The target is acylphosphatase from Acidobacteriota.

Target sequence: MRVAQRLTISGRVQGVGFRYFALEAAAREGVTGWVRNLVDGRVEAHVEGEMEAVTRLERALRQGPRGARVDHVEVDGQEPTGRFVDFTIR

Starting nanobody (VHH) sequence, numbered sequentially along the chain like the target: QVQLQESGGGLVQPGGSLRLSCAASGFTSDVYKSSWVRQAPGEGREWVSSIFASSGNAYYADSVKGRFTIARDNVKNTLYLLMDSLKSDDTAVYYCARADVSTERISWGQGTQVTVSS

The two are predicted to dock like this:
């Protein structure tokens, strides 16, 4: 079953390689979408893929890379668009 | 800035092998991720494989796992895709892409045609 989620990630998550961590985690799971830094210091991601793969990616993002501290992850369900071929930084 | 040129495509029989190359030229910065993406006739683009520069880890779409190998030669600034056990479903134009650390942009090549036909 294909799903999509919008994640908003709070904590010490910018300047610690978080977006690059997300790129590799998404490639590992075959998940498409994007990740970006928000001006308020949070990281935002849109993720689309098979439900189990998206769930594993979410779990990885809650842990984050070494050097990050993830305080909170807000998850909002989205309709899958099918428009992404890769996972990119925006 | 960075210009990417694919080569190595061609006509091959099912079960055959090809090696695609993607040479980078022009202004370059440190690459973070290199990818192959393909597009079959009348289809959307499909991600094939990516390799990450810092980790050296490579990842593959399920449709090619075990048959394709992505590799990067940092001295030659060239990305490769080694394709074994080719099937007709692998017929597509293959594009390389690279994401550089400081630009947050993806550069794309022009594509090379791979045709698998008996």
């Amino acid at each position: 079953m294909r799903v999509a989620q919008r994640l908003t990630i709070s904590g010490r998550v910018q300047g610690v390689g978080f977006r690059y961590f997300a790129l590799e985690a998404a490639a590992r799971e075959g998940v498409t979408g994007w990740v970006r830094n928000l001006v308020d210091g949070r990281v935002e991601a849109h993720v689309e893929g098979e439900m189990e793969a998206v769930t594993r990616l979410e779990r990885a993002l809650r842990q984050g890379p070494r050097g990050a501290r993830v305080d909170h992850v807000e998850v909002d369900g989205q309709e899958p668009t099918g428009r992404f071929v890769d996972f990119t930084i925006r | 800035q960075v210009q990417l040129q694919e080569s190595g495509g061609g006509l091959v029989q099912p079960g055959g092998s090809l090696r695609l190359s993607c040479a980078a030229s022009g202004f370059t910065s440190d690459v973070y991720k290199s990818s192959w993406v393909r597009q079959a006739p009348g289809e959307g683009r499909e991600w094939v494989s990516s390799i990450f520069a810092s980790s050296g880890n490579a990842y593959y779409a399920d449709s090619v796992k075990g048959r394709f190998t992505i590799a990067r030669d940092n001295v030659k600034n060239t990305l490769y895709l080694l394709m074994d056990s080719l099937k007709s479903d692998d017929t597509a134009v293959y594009y390389c892409a690279r994401a550089d650390v400081s630009t947050e942009r993806i550069s794309w090549g022009q594509g090379t045609q791979v045709t698998v036909s008996s």

All structures and binding effects described here are predicted by computation, and none has been measured.

## Variant 1: Y59E

Y59E changes a tyrosine in the nanobody's CDR2 that hydrogen-bonds to target E24 and rests against E24, A27 and R28 on a target helix. The mutation is predicted to impair binding severely, so the starting design remains the current lead. The model cannot place the variant reliably. Glutamate probably fails both by removing the ring and by bringing a negative charge close to target E24.

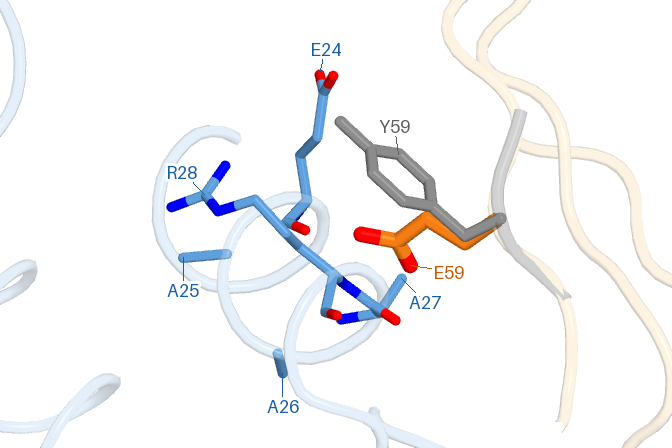
Y59E laid onto the earlier pose, with the old side chain in gray, the new one in orange and target E24, A25, A26, A27 and R28 in blue. Throughout, dashed lines are the polar contacts of just the one model drawn; the text counts only contacts that most of the models share.

## Variant 2: N57S

Also in CDR2, N57S shortens an asparagine that hydrogen-bonds to target E24. Predicted affinity decreases, and N57 stays. No dependable complex emerges, but serine may be too short to reach the carboxylate as the amide does.

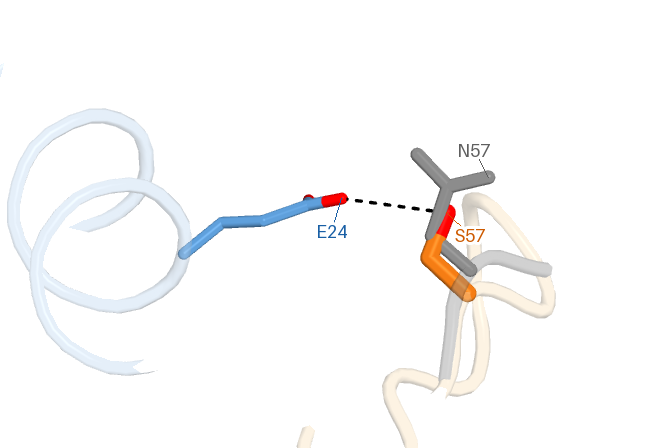
N57S with target E24.

## Variant 3: K33Y

K33Y replaces a CDR1 lysine that forms a salt bridge with target D86 and a hydrogen bond to the backbone of target F87. This variant is far less likely to bind, by the model, and is set aside. Its placement is uncertain. Lysine's positive, flexible tip suits both a carboxylate and a backbone carbonyl, a role that a neutral, rigid ring presumably cannot fill.

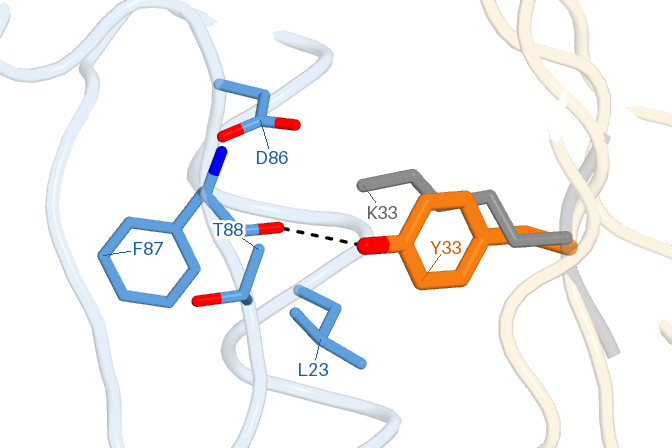
K33Y with target L23, D86, F87 and T88.

## Variant 4: F52R

F52R puts arginine in place of a CDR2 phenylalanine lying against target L23, E24 and A27. The result is a large predicted loss, and F52 is kept. The model finds no convincing binding geometry. Although arginine could in principle pair with target E24, this patch seems to need a nonpolar face over its leucine and alanine.

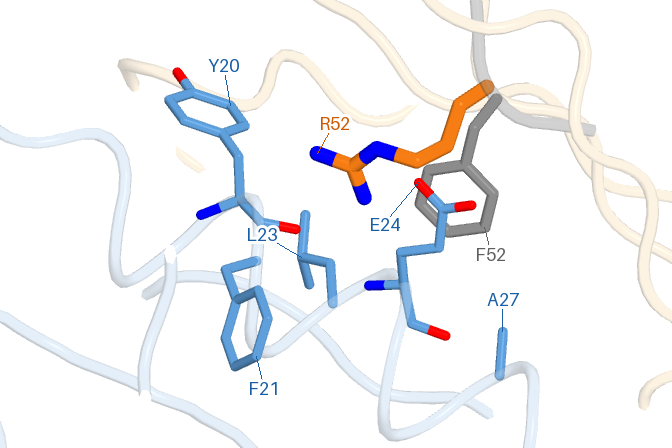
F52R laid onto the earlier pose, with target Y20, F21, L23, E24 and A27.

## Variant 5: Y32L

In CDR1, Y32L replaces a tyrosine that touches target Y20 and L23 and hydrogen-bonds to the backbone of Y20. The mutation is predicted to improve binding, and this variant becomes the current lead. Leucine keeps contact with both target residues while giving up the hydrogen bond. A smaller, wholly nonpolar side chain may fit this hydrophobic patch well enough to outweigh that cost.

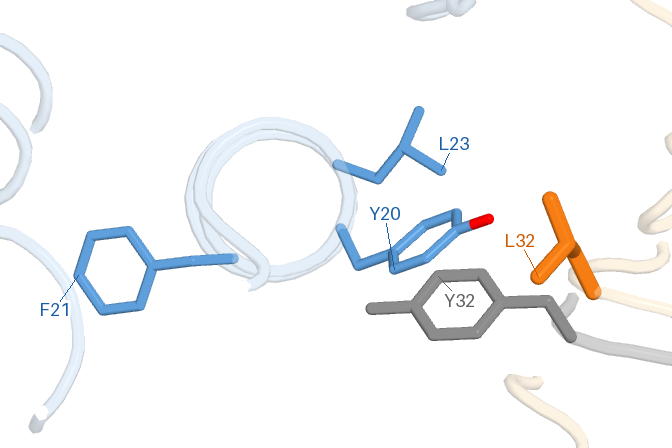
Y32L with target Y20, F21 and L23.

## Variant 6: Y59I

Y59I, made on the lead carrying L32, swaps in isoleucine for the tyrosine that bonds to target E24 and covers target A27 and R28. It is expected to hurt badly and is not kept. There is no trustworthy structure to inspect. Since isoleucine adds no charge, the likely problem is the loss of tyrosine's reach, flat ring or hydroxyl, for which hydrophobicity alone seems a poor substitute.

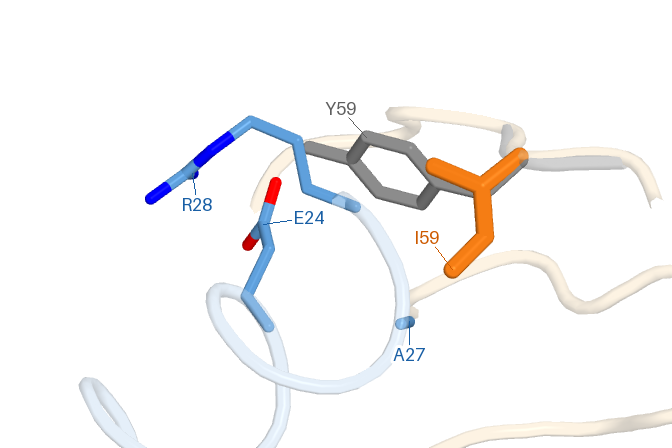
Y59I laid onto the earlier pose, with target E24, A27 and R28.

## Variant 7: K33V and Y59R

K33V removes the lysine that engages target D86 and F87, while Y59R replaces the tyrosine on target E24, A27 and R28. Predicted affinity decreases sharply, leaving the current lead unchanged. The model cannot settle on a pose. Valine has no charge for the salt bridge and arginine has no aromatic ring for the helix, so either mutation could be responsible.

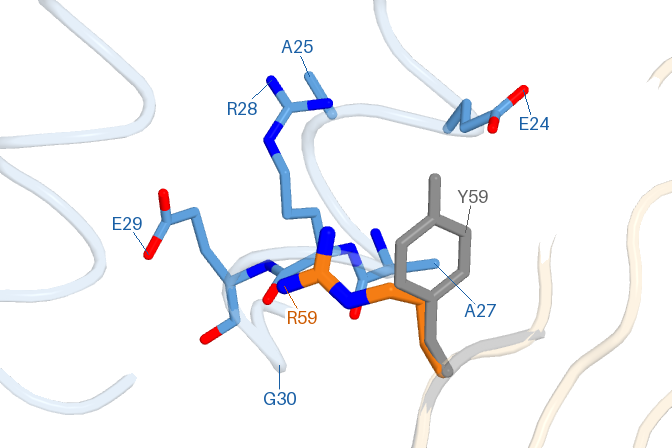
Y59R laid onto the earlier pose, with target E24, A25, A27, R28, E29 and G30.

## Variant 8: K33V

K33V now appears alone, changing the CDR1 partner of target D86 and the F87 backbone. It brings a large predicted loss and is dropped. The complex is again uncertain, but valine is short and nonpolar and presumably makes neither of lysine's polar interactions. This mutation could account for variant 7 by itself, which leaves the effect of Y59R unknown.

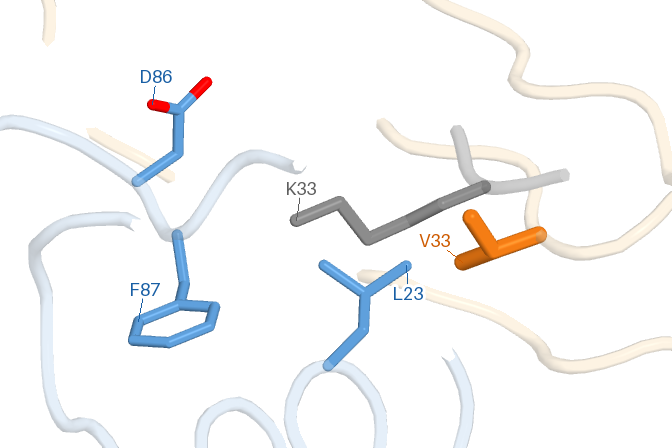
K33V with target L23, D86 and F87.

## Variant 9: S35T and Y59I

S35T adds a methyl group to a CDR1 serine that hydrogen-bonds to target D86 in the current lead, and Y59I replaces the tyrosine on target E24, A27 and R28. By the model, the variant is much less likely to bind, and the lead stands. No reliable contacts can be read. Y59I alone is already predicted to be very damaging, so this result says little about S35T.

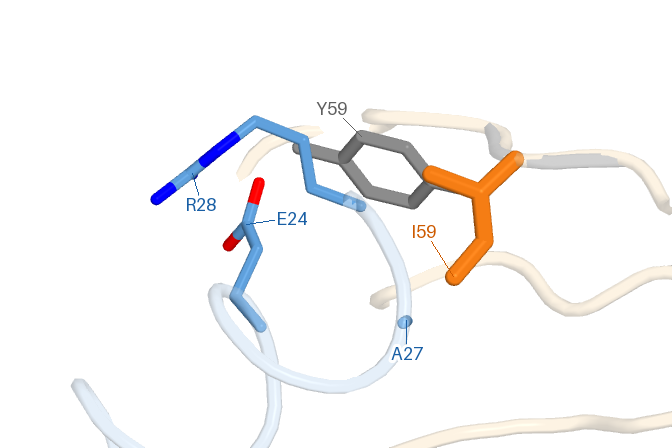
Y59I laid onto the earlier pose, with target E24, A27 and R28.

## Variant 10: K33S and E104L

K33S shortens the lysine that reaches target D86 and F87, and E104L changes a CDR3 glutamate that, in the current lead, lies against target R90. Together they are predicted to impair binding greatly, and neither is carried forward. The binding mode is unresolved. Loss of the lysine is a plausible cause, given the other substitutions there, and the share of E104L cannot be separated.

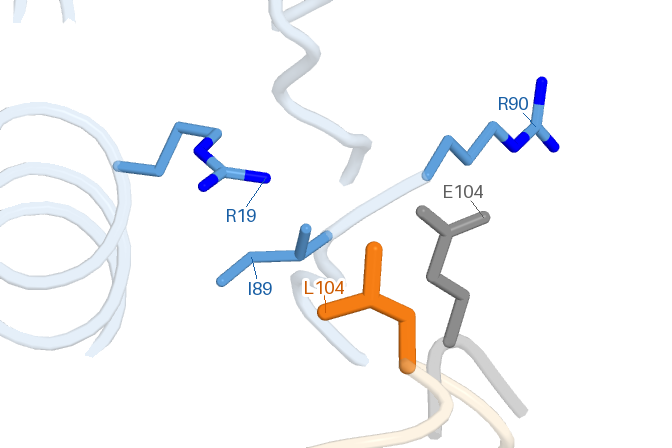
E104L laid onto the earlier pose, with target R19, I89 and R90.

## Variant 11: S35T

S35T by itself alters the serine bonded to target D86. Predicted affinity increases, so the current lead now carries Y32L and S35T. Threonine preserves the hydrogen bond, and the nanobody's framework residue W47 gains contact with target V85. The branched side chain may fill space or steady its neighbours, a benefit apparently masked by Y59I in variant 9.

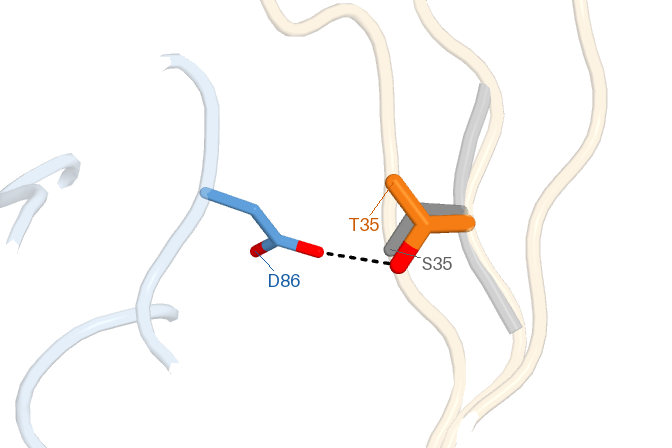
S35T with target D86.

## Variant 12: L32Y

L32Y returns tyrosine to the CDR1 position where leucine sits against target Y20 and L23. The reversal is expected to hurt, so L32 stays. Tyrosine touches the same target residues, this time without a backbone hydrogen bond. The preference for leucine thus holds with either serine or threonine at nanobody position 35, and probably reflects how well its shape fits.

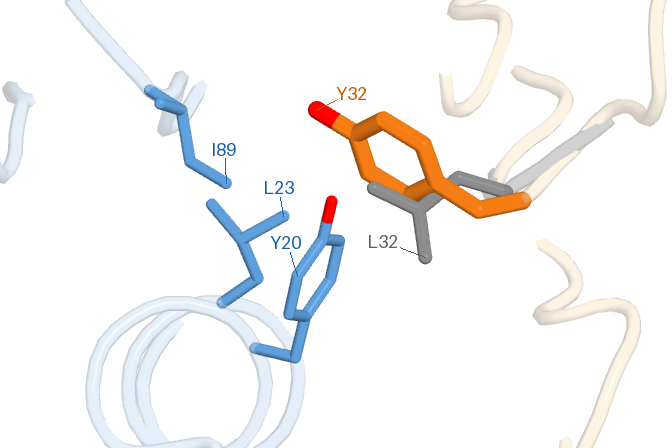
L32Y with target Y20, L23 and I89.

## Variant 13: T35I

T35I exchanges the threonine that hydrogen-bonds to target D86 for a similarly branched residue with no hydroxyl. Predicted affinity is essentially unchanged, and the current lead keeps T35. Isoleucine only grazes target D86. The hydrogen bond therefore seems dispensable, and branching near the backbone, which both residues have and serine lacks, may matter more.

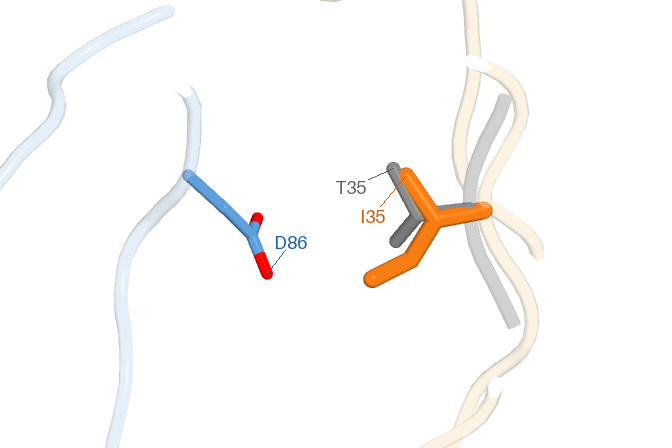
T35I with target D86.

## Variant 14: L32V and Y59R

L32V trims the leucine on target Y20 and L23, and Y59R replaces the tyrosine on target E24, A27 and R28. The pair gives a large predicted loss and is discarded. The model offers no credible arrangement of the complex. Other substitutions at nanobody position 59 make Y59R the likelier culprit, although neither mutation is isolated here.

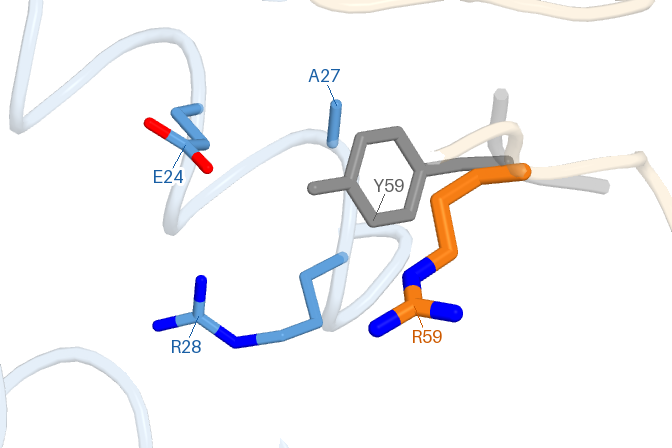
Y59R with target E24, A27 and R28.

## Variant 15: S50P and F52Y

Within CDR2, S50P changes a serine that only brushes target D86, and F52Y adds a hydroxyl to the ring on target L23, E24 and A27. The combination is expected to hurt severely, so the current lead is retained. Its contacts cannot be assigned with confidence. Proline could distort the nanobody's backbone, or the added hydroxyl could fit poorly against the target helix.

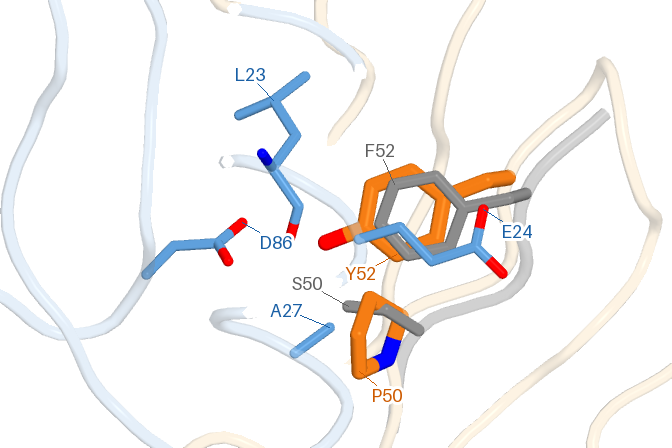
S50P and F52Y laid onto the earlier pose, with target L23, E24, A27 and D86.

## Variant 16: F52Y

F52Y alone modifies the phenylalanine covering target L23, E24 and A27. Predicted affinity decreases steeply, and F52 stays. With no reliable pose, the cause is conjecture: the hydroxyl may be crowded, or buried without a partner. Both tyrosine and arginine bring a longer side chain with a polar end to a spot that seems to favor neither feature.

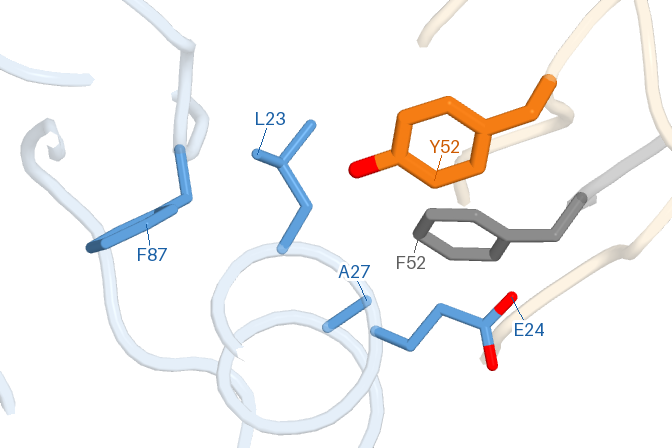
F52Y with target L23, E24, A27 and F87.

## Variant 17: A99L and V101Y

In CDR3, A99L enlarges an alanine with no consistent target contact, and V101Y enlarges a valine that scarcely reaches target Y20. This variant is more likely to bind, by the model, and both mutations join the current lead.

L99 now rests on target L23, and Y101 on target Y20. Elsewhere, nanobody T35 gains packing against target D86 and nanobody E104 gains a hydrogen bond to target Y20, while nanobody I106 loses contact with target T88. The larger side chains probably bury more of the helix's hydrophobic surface, though neither can be credited separately.

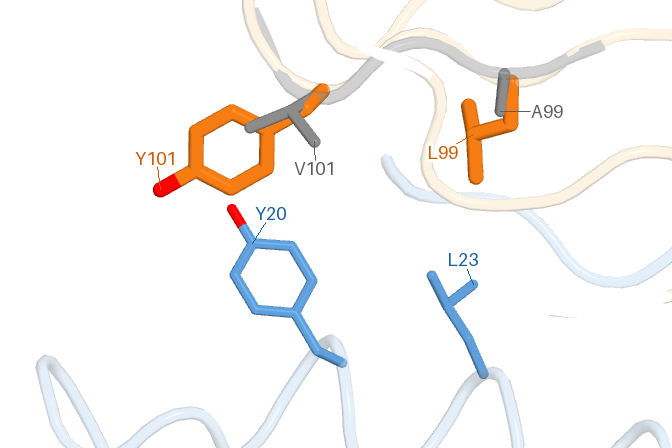
A99L and V101Y with target Y20 and L23.

## Variant 18: K33V

K33V is applied to the lead carrying L99 and Y101, where the lysine still engages target D86 and F87. It is predicted to impair binding heavily and is rejected. The model again fails to place the nanobody reliably, suggesting that the added CDR3 packing cannot make up for the lysine's polar interactions.

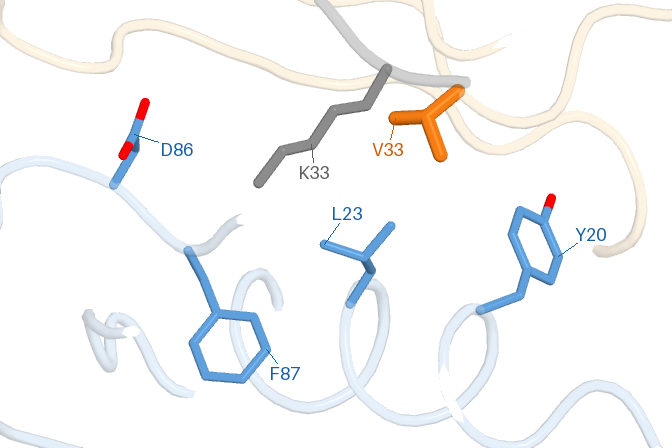
K33V with target Y20, L23, D86 and F87.

## Variant 19: E104D

E104D shortens the CDR3 glutamate that now forms a salt bridge with target R19, hydrogen-bonds to target Y20 and touches target I89. The outcome is a predicted loss, and E104 is kept. Aspartate retains only the contact with target I89. Its charge is the same, so the likely problem is that its carboxylate falls short of the polar partners.

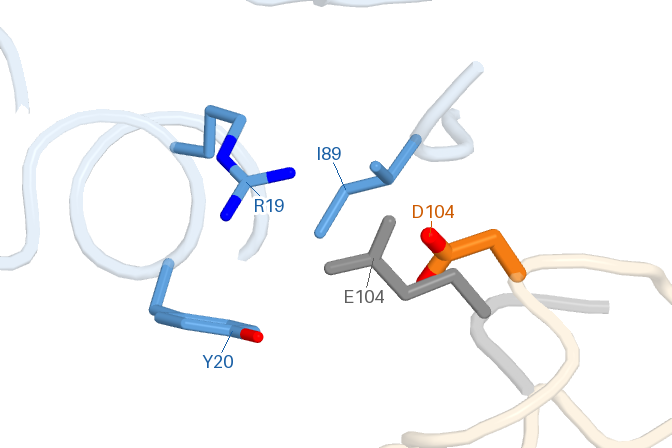
E104D with target R19, Y20 and I89.

## What this target wants from a binder

The best design overall is variant 17, which carries Y32L, S35T, A99L and V101Y. It is predicted to bind far better than the starting design, and its interface is modelled with confidence.

Final sequence: QVQLQESGGGLVQPGGSLRLSCAASGFTSDVLKSTWVRQAPGEGREWVSSIFASSGNAYYADSVKGRFTIARDNVKNTLYLLMDSLKSDDTAVYYCARLDYSTERISWGQGTQVTVSS

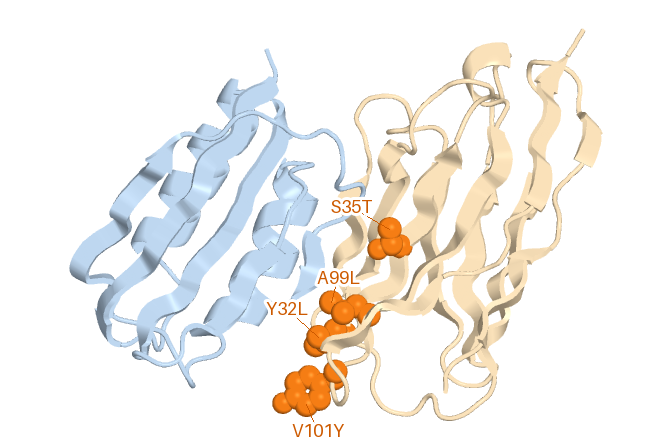
The whole final complex, with the target in pale blue, the nanobody in pale orange and the side chains that differ from the start as orange spheres.

The predictions most strongly favor keeping nanobody K33, F52 and Y59. Lysine offers a long, positive side chain to target D86 and the F87 backbone. Phenylalanine lays a nonpolar ring across target L23, E24 and A27. Tyrosine covers target E24, A27 and R28, and joins nanobody S55 and N57 in hydrogen-bonding to target E24.

Around target Y20 and L23, the model prefers hydrophobic coverage from leucine at nanobody position 32 and the L99 and Y101 pair. Position 35 accepts a branched threonine or isoleucine beside target D86, and position 104 favors glutamate's reach toward target R19 and Y20. Framework residues V37, R45 and W108 lie against target V85, and W47 against target G30, though no variant tests them.

The predictions argue against replacing nanobody K33 or Y59, putting a polar end on the side chain at position 52, shortening N57 or E104, or returning tyrosine to position 32.